Designing a helical minibinder against adenovirus E1B small T-antigen

How does a small protein cover a surface where oily side chains lie right beside charged ones? This site on the adenovirus E1B protein, small T-antigen, is mostly helical, with leucines, valine and aromatic rings interspersed among arginines and aspartates. A binder has to shield the nonpolar groups while leaving each charge either a partner or access to water.

Our target has this sequence: MDHLDILIDLRLLRSVIAGASNRTGAWKRRLWLGRLTQLVHNICSENQESFLNSLPGNANFLRLLRTGYFEVYDVFVVPELHLDSPGRVVAALALLVFILNDLDAHSAASGFDSGFLIDRLCVPLWLKARAYKITQSSRTNLQPSSSPDKTTPTSSQ

We start from this 67-residue minibinder: GKTYLERLEELFEELFAEFAEDGSEEEQLEFVRVFARYALAYYFEGKSIPALRRAVRAEMRRRQAAR

In silico complex, binder last:
Amino acid sequence: MDHLDILIDLRLLRSVIAGASNRTGAWKRRLWLGRLTQLVHNICSENQESFLNSLPGNANFLRLLRTGYFEVYDVFVVPELHLDSPGRVVAALALLVFILNDLDAHSAASGFDSGFLIDRLCVPLWLKARAYKITQSSRTNLQPSSSPDKTTPTSSQ
Amino acid sequence: GKTYLERLEELFEELFAEFAEDGSEEEQLEFVRVFARYALAYYFEGKSIPALRRAVRAEMRRRQAAR
């Protein structure tokens, strides 16, 4: 299974983020949701300090998001997410959960609706994953001149 | 019914098929960048999926004509 399949399906991506977040009780996550969702939750929970320290400006970054300056997420977080391995995909999911949990904990003061917050984090990652999938598909679909040497059947055969 | 995100994903597939599916890697990535620009702006301004469709279509047609 391609590790990007989780990210290129926006509904699935949102479901995993919501399920791994504090919006979902531990009992429901353990009994009703898949192993990926539990893994993402555990990685988020176990790496709080590392995720905080990975953000540009650390706690100041989260304050900007809480006040509505969401472009810093688009500009400084999404471009640094690497989607080239299953482990990196899981780390990206866990970072989104980390950010969502912080925004949810402060959402009453910010006034943002809960559906907005999770969508605001998921859509940029989804679109990045679609772009990354394009680069992977182009590389996979191209026969290197078909020749490689030994490569494809096209010409050489 | 369908949620906004479900409709957004369907719109992506519709417009990708229209403007990018048969294109080069570079053309496909251009489509994704255009779609992302308008989707993020339009979602947070509360604009409808039909409005987003029209805006992305117009921009892609403009870019294709300029080539």

The structures and binding effects here all come from computation, and none is an experimental result. Each trial is compared with the best design so far, which we call the parent sequence.

The first trial changes binder phenylalanine 12 to tyrosine, and predicted affinity is much higher. Either ring, projecting from the binder's first helix, lies against target Trp126, Leu127 and Arg130. Elsewhere, binder Glu9 gains a salt bridge to target Arg130, and binder Tyr43 meets target Phe116. A hydroxyl may suit the polar edge of this patch, but the ring's unchanged contacts do not explain so large a gain. We carry Tyr12 forward.

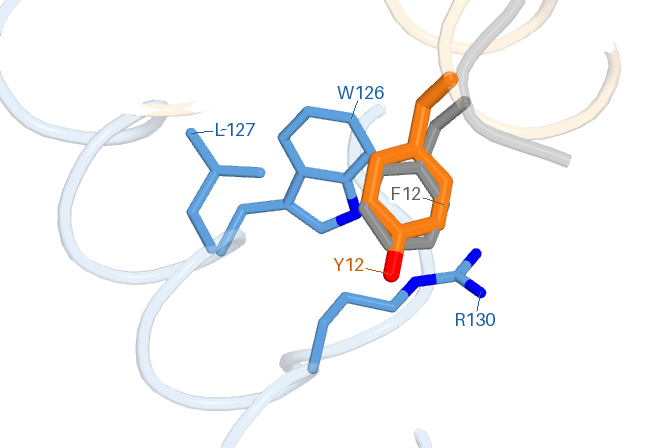
Phenylalanine 12 (gray) to tyrosine (orange), with target Trp126, Leu127 and Arg130 in blue. Throughout, dashed lines are the polar contacts of just the one model drawn; only those that persist from model to model count as bonds in the text.

On the binder's second helix, alanine 36 to valine is predicted to be very harmful. Both side chains touch target Leu127, so the added carbons find no new partner, and binder Glu25 loses contact with target Ser138. Valine branches close to the backbone, which may crowd this spot and is generally unfavorable in a helix. The parent sequence keeps alanine.

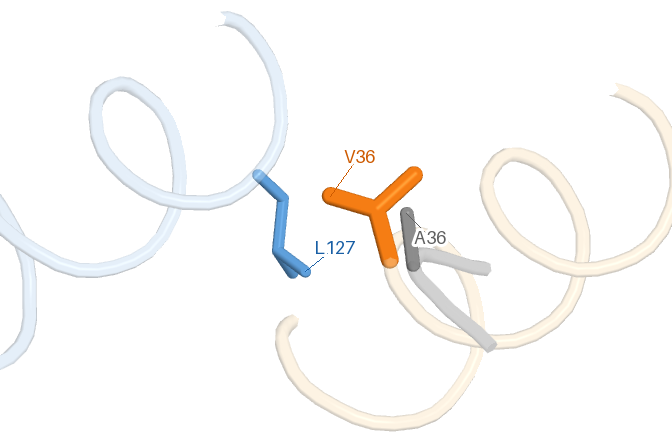
Alanine 36 to valine, beside target Leu127.

Changing binder tyrosine 12 to methionine is expected to reduce affinity sharply. Tyrosine rests on target Trp126, Leu127 and Arg130, whereas the methionine variant cannot be placed reliably, so we have no new contacts to compare. Perhaps a flexible chain cannot stand in for a broad, rigid ring. Tyrosine stays.

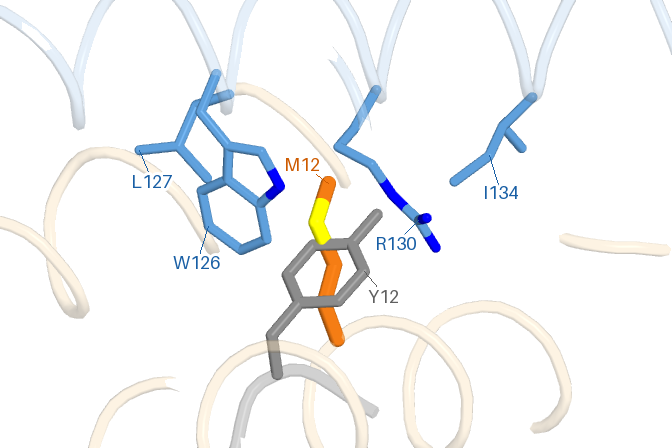
Tyrosine 12 to methionine, with target Trp126, Leu127, Arg130 and Ile134.

With alanine 36 to tryptophan, the design is expected to be a weaker binder, and the edit is dropped. The indole keeps alanine's contact with target Leu127 and also reaches Val78 and Pro124. Making room for it plausibly costs more than those contacts return. Its penalty is smaller than valine's, however, so size alone cannot be the explanation.

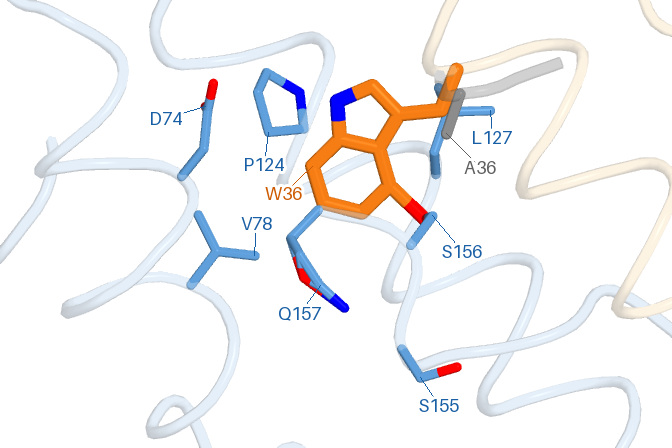
Alanine 36 to tryptophan, among target residues including Asp74, Val78, Pro124 and Leu127.

Binder glutamate 13 to aspartate leaves predicted affinity about the same. The shorter acid still forms the salt bridge with target Arg130, so either length appears to serve. We keep glutamate.

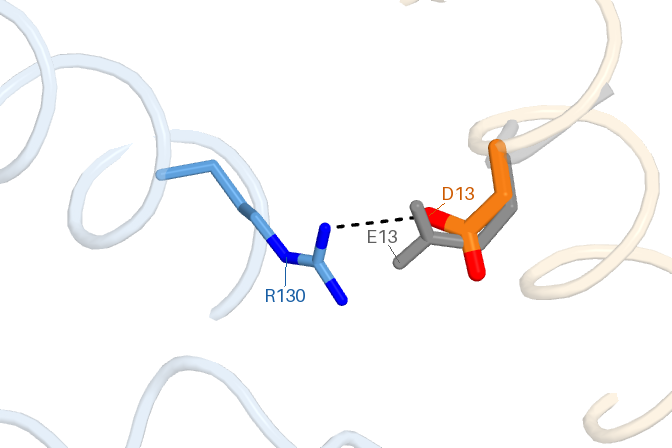
Glutamate 13 to aspartate, opposite target Arg130.

Next, binder alanine 36 to glycine is predicted to be helpful. Without its methyl group, the residue only grazes target Leu127, and binder Val32 now settles against that leucine, although binder Leu8 loses target Trp126. Taken with valine and tryptophan, this suggests that leaving space here lets the helix seat better, enough to outweigh glycine's usual cost in helix stability. Gly36 joins the parent sequence.

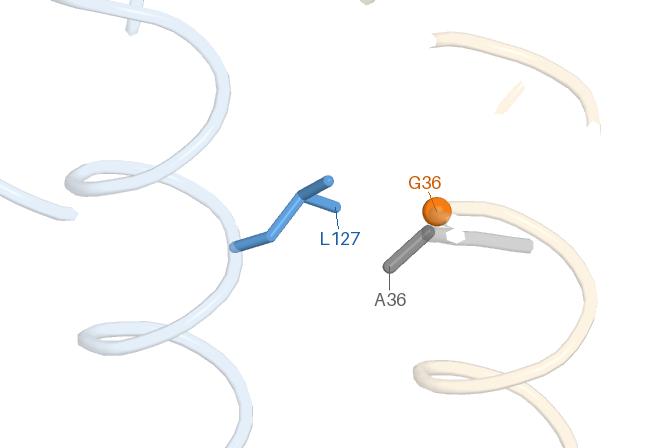
Alanine 36 to glycine, beside target Leu127.

Binder leucine 8 to methionine is predicted to be harmless, with no real gain. Both residues contact target Val123, which apparently accepts a branched or an unbranched nonpolar partner of this size. Leucine remains.

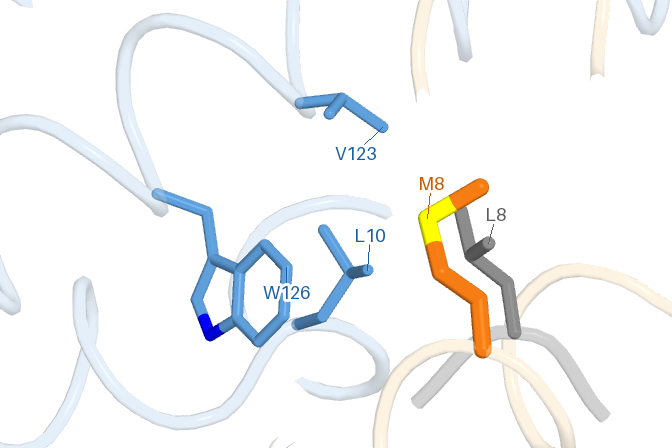
Leucine 8 to methionine, with target Leu10, Val123 and Trp126.

On the second helix, binder tyrosine 43 to methionine is expected to enhance affinity. Tyrosine lies against target Phe116 and Asp119 and hydrogen-bonds to the aspartate. Methionine gives up that bond, keeps both neighbors and adds target Arg120 and Val123. Meanwhile, binder Leu40 gains a contact with that arginine and binder Phe44 loses one. The flexible chain probably follows this surface more closely, which may be worth more than the hydrogen bond. We carry Met43 forward.

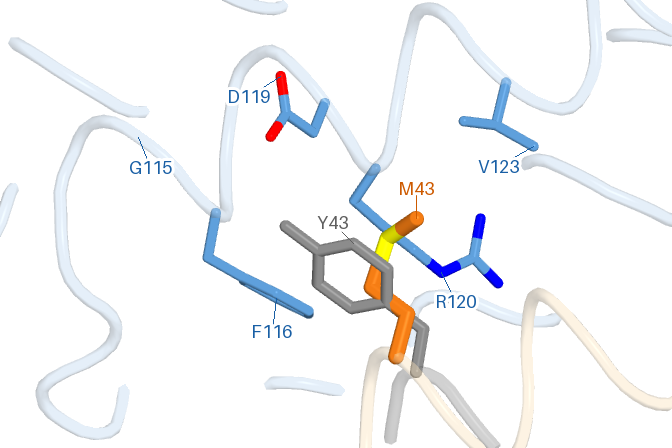
Tyrosine 43 to methionine, with target Phe116, Asp119, Arg120 and Val123.

For binder leucine 40 to lysine, predicted affinity is essentially unchanged. Leucine touches target Arg120, Val123 and Pro124, while lysine retains only the arginine and forms a salt bridge with target Asp74. This looks like an even trade of nonpolar contact for charge pairing, and the parent sequence keeps leucine.

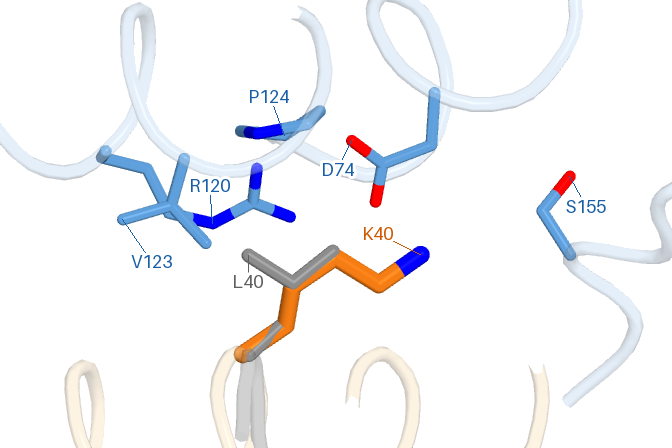
Leucine 40 to lysine, with target Asp74, Arg120, Val123 and Pro124.

Near the start of the first helix, binder leucine 5 to phenylalanine is predicted to be neutral. The ring stays on target Leu10 and Arg14 and exchanges Asp119 for Arg11. One peripheral contact seems as good as the other, and the edit is not kept.

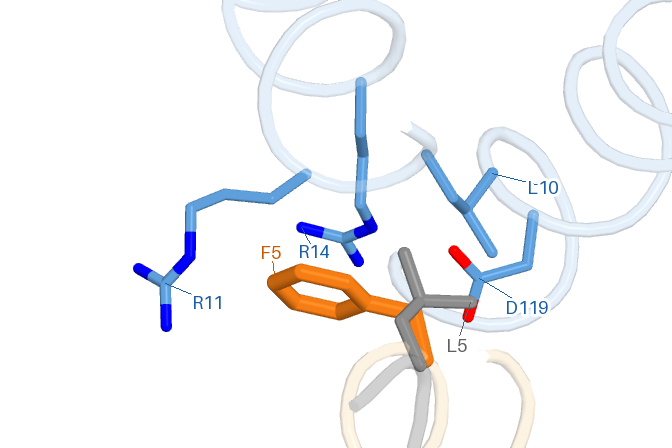
Leucine 5 to phenylalanine, with target Leu10, Arg11, Arg14 and Asp119.

Binder leucine 5 to tryptophan is also expected to leave affinity about where it is. It meets the same target residues as phenylalanine, while binder Glu6 loses its packing against target Arg11. There appears to be room for a large ring but no reward for it, so leucine stays.

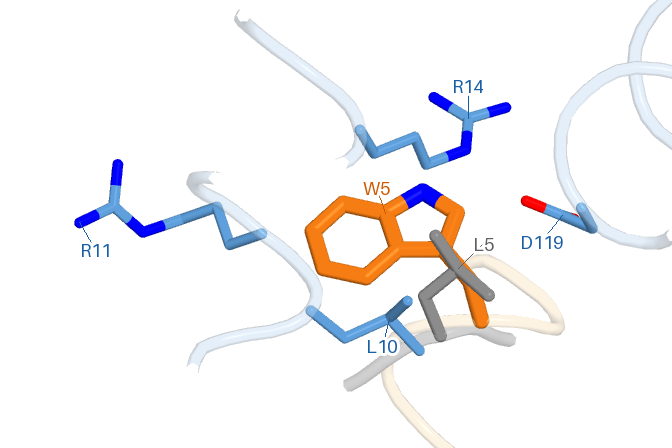
Leucine 5 to tryptophan, with target Leu10, Arg11, Arg14 and Asp119.

Now comes binder tyrosine 12 to phenylalanine, and it is predicted to be harmless. The ring still covers target Trp126, Leu127 and Arg130, though binder Glu9 loses its salt bridge to that arginine. Notice that reversing the first edit does not reverse its large gain. The parent sequence now contains Gly36 and Met43, which may make the hydroxyl less important, although the contacts do not show how. Tyr12 is retained.

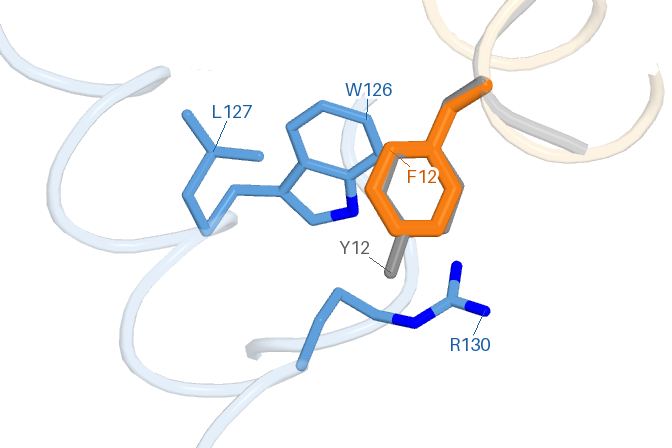
Tyrosine 12 to phenylalanine, with target Trp126, Leu127 and Arg130.

With binder glutamate 13 to leucine, predicted affinity hardly moves. The salt bridge to target Arg130 disappears, and leucine makes only a glancing contact in its place. That bridge may be dispensable because binder Glu9 pairs with the same arginine. The parent sequence is unchanged.

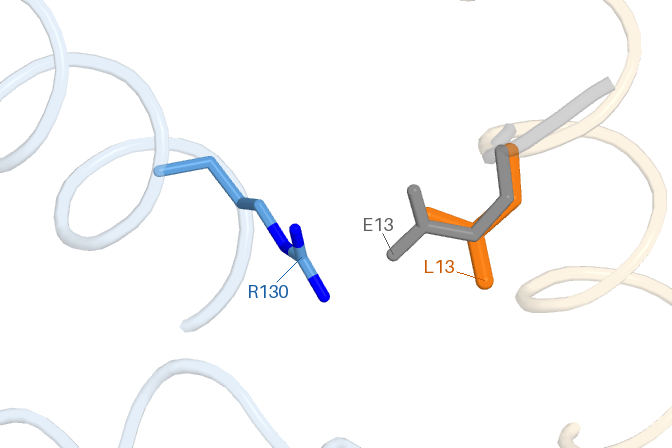
Glutamate 13 to leucine, opposite target Arg130.

Binder glutamate 13 to aspartate, now tried alongside Gly36 and Met43, is again predicted to be neutral. Both acids pair with target Arg130, and the result fits a position that asks little of its side chain. Glutamate remains.

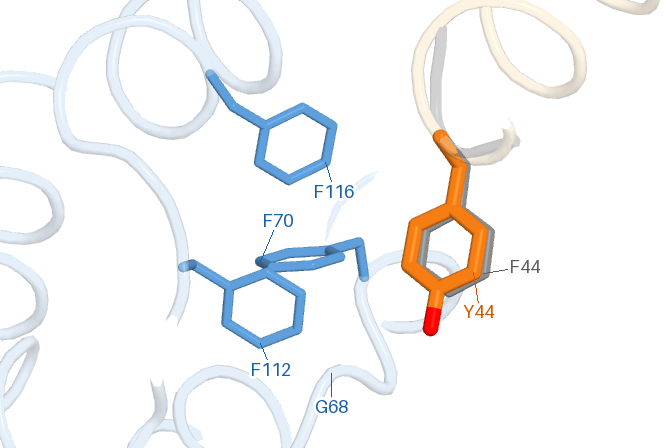
Phenylalanine 44 to tyrosine, with target Gly68, Phe70, Phe112 and Phe116.



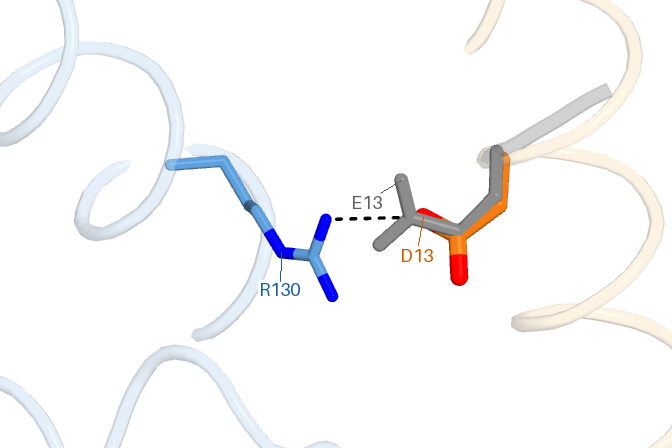
Glutamate 13 to aspartate, with target Arg130.

Early in the second helix, binder glutamate 25 to arginine is expected to make little difference to affinity. Arginine loses glutamate's contact with target Thr135 but still touches and hydrogen-bonds to Ser138. A serine hydroxyl can both donate and accept hydrogen bonds, which may explain why either charge is tolerated. We keep glutamate.

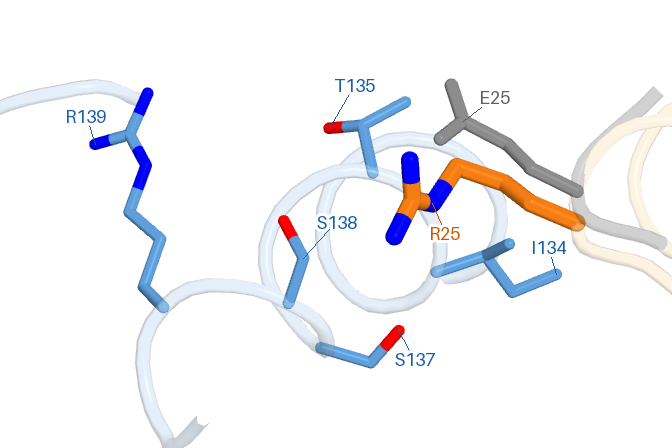
Glutamate 25 to arginine, near target Ile134, Thr135, Ser138 and Arg139.

After leucine 5 to methionine, the design is expected to be neither a stronger nor a weaker binder. Methionine holds on to target Leu10 and Asp119 and trades Arg14 for Val123. Every residue tried here touches target Leu10, which may be the contact that matters. Leucine stays.

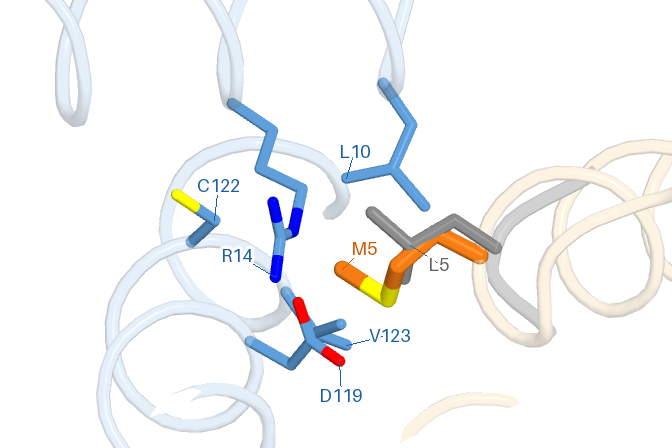
Leucine 5 to methionine, with target Leu10, Arg14, Asp119 and Val123.

The best design overall carries Tyr12, Gly36 and Met43. Its predicted affinity is much higher than that of the start, and its interface is modelled with confidence.

Its sequence is: GKTYLERLEELYEELFAEFAEDGSEEEQLEFVRVFGRYALAYMFEGKSIPALRRAVRAEMRRRQAAR

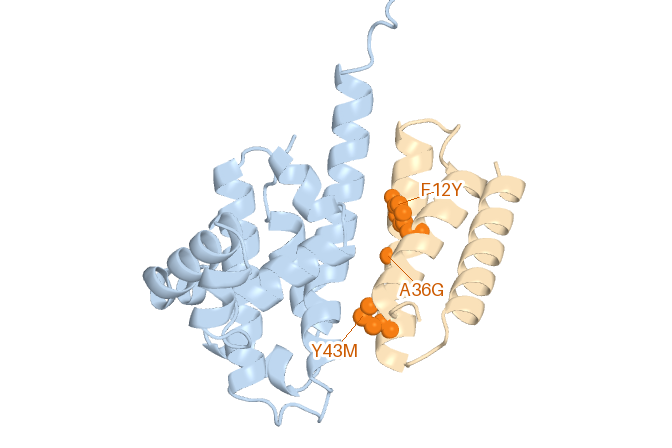
The final complex, with the target pale blue, the binder pale orange and the side chains that differ from the start as orange spheres.

So what does this target want? The predictions favor an aromatic ring at binder position 12, against target Trp126, Leu127 and Arg130, with tyrosine matching or beating phenylalanine depending on the surrounding sequence. They favor glycine at binder position 36, leaving target Leu127 to neighboring side chains, and a flexible, nonpolar methionine at binder position 43, across target Phe116, Asp119, Arg120 and Val123.

Around that center, binder positions 5 and 8 accept the hydrophobic alternatives tried, position 44 accepts phenylalanine or tyrosine against target Phe70 and Phe112, and positions 13, 25 and 40 tolerate changes of charge. The predictions argue against giving up the ring at position 12, and against a branched or bulky side chain at position 36, even one that touches more of the target.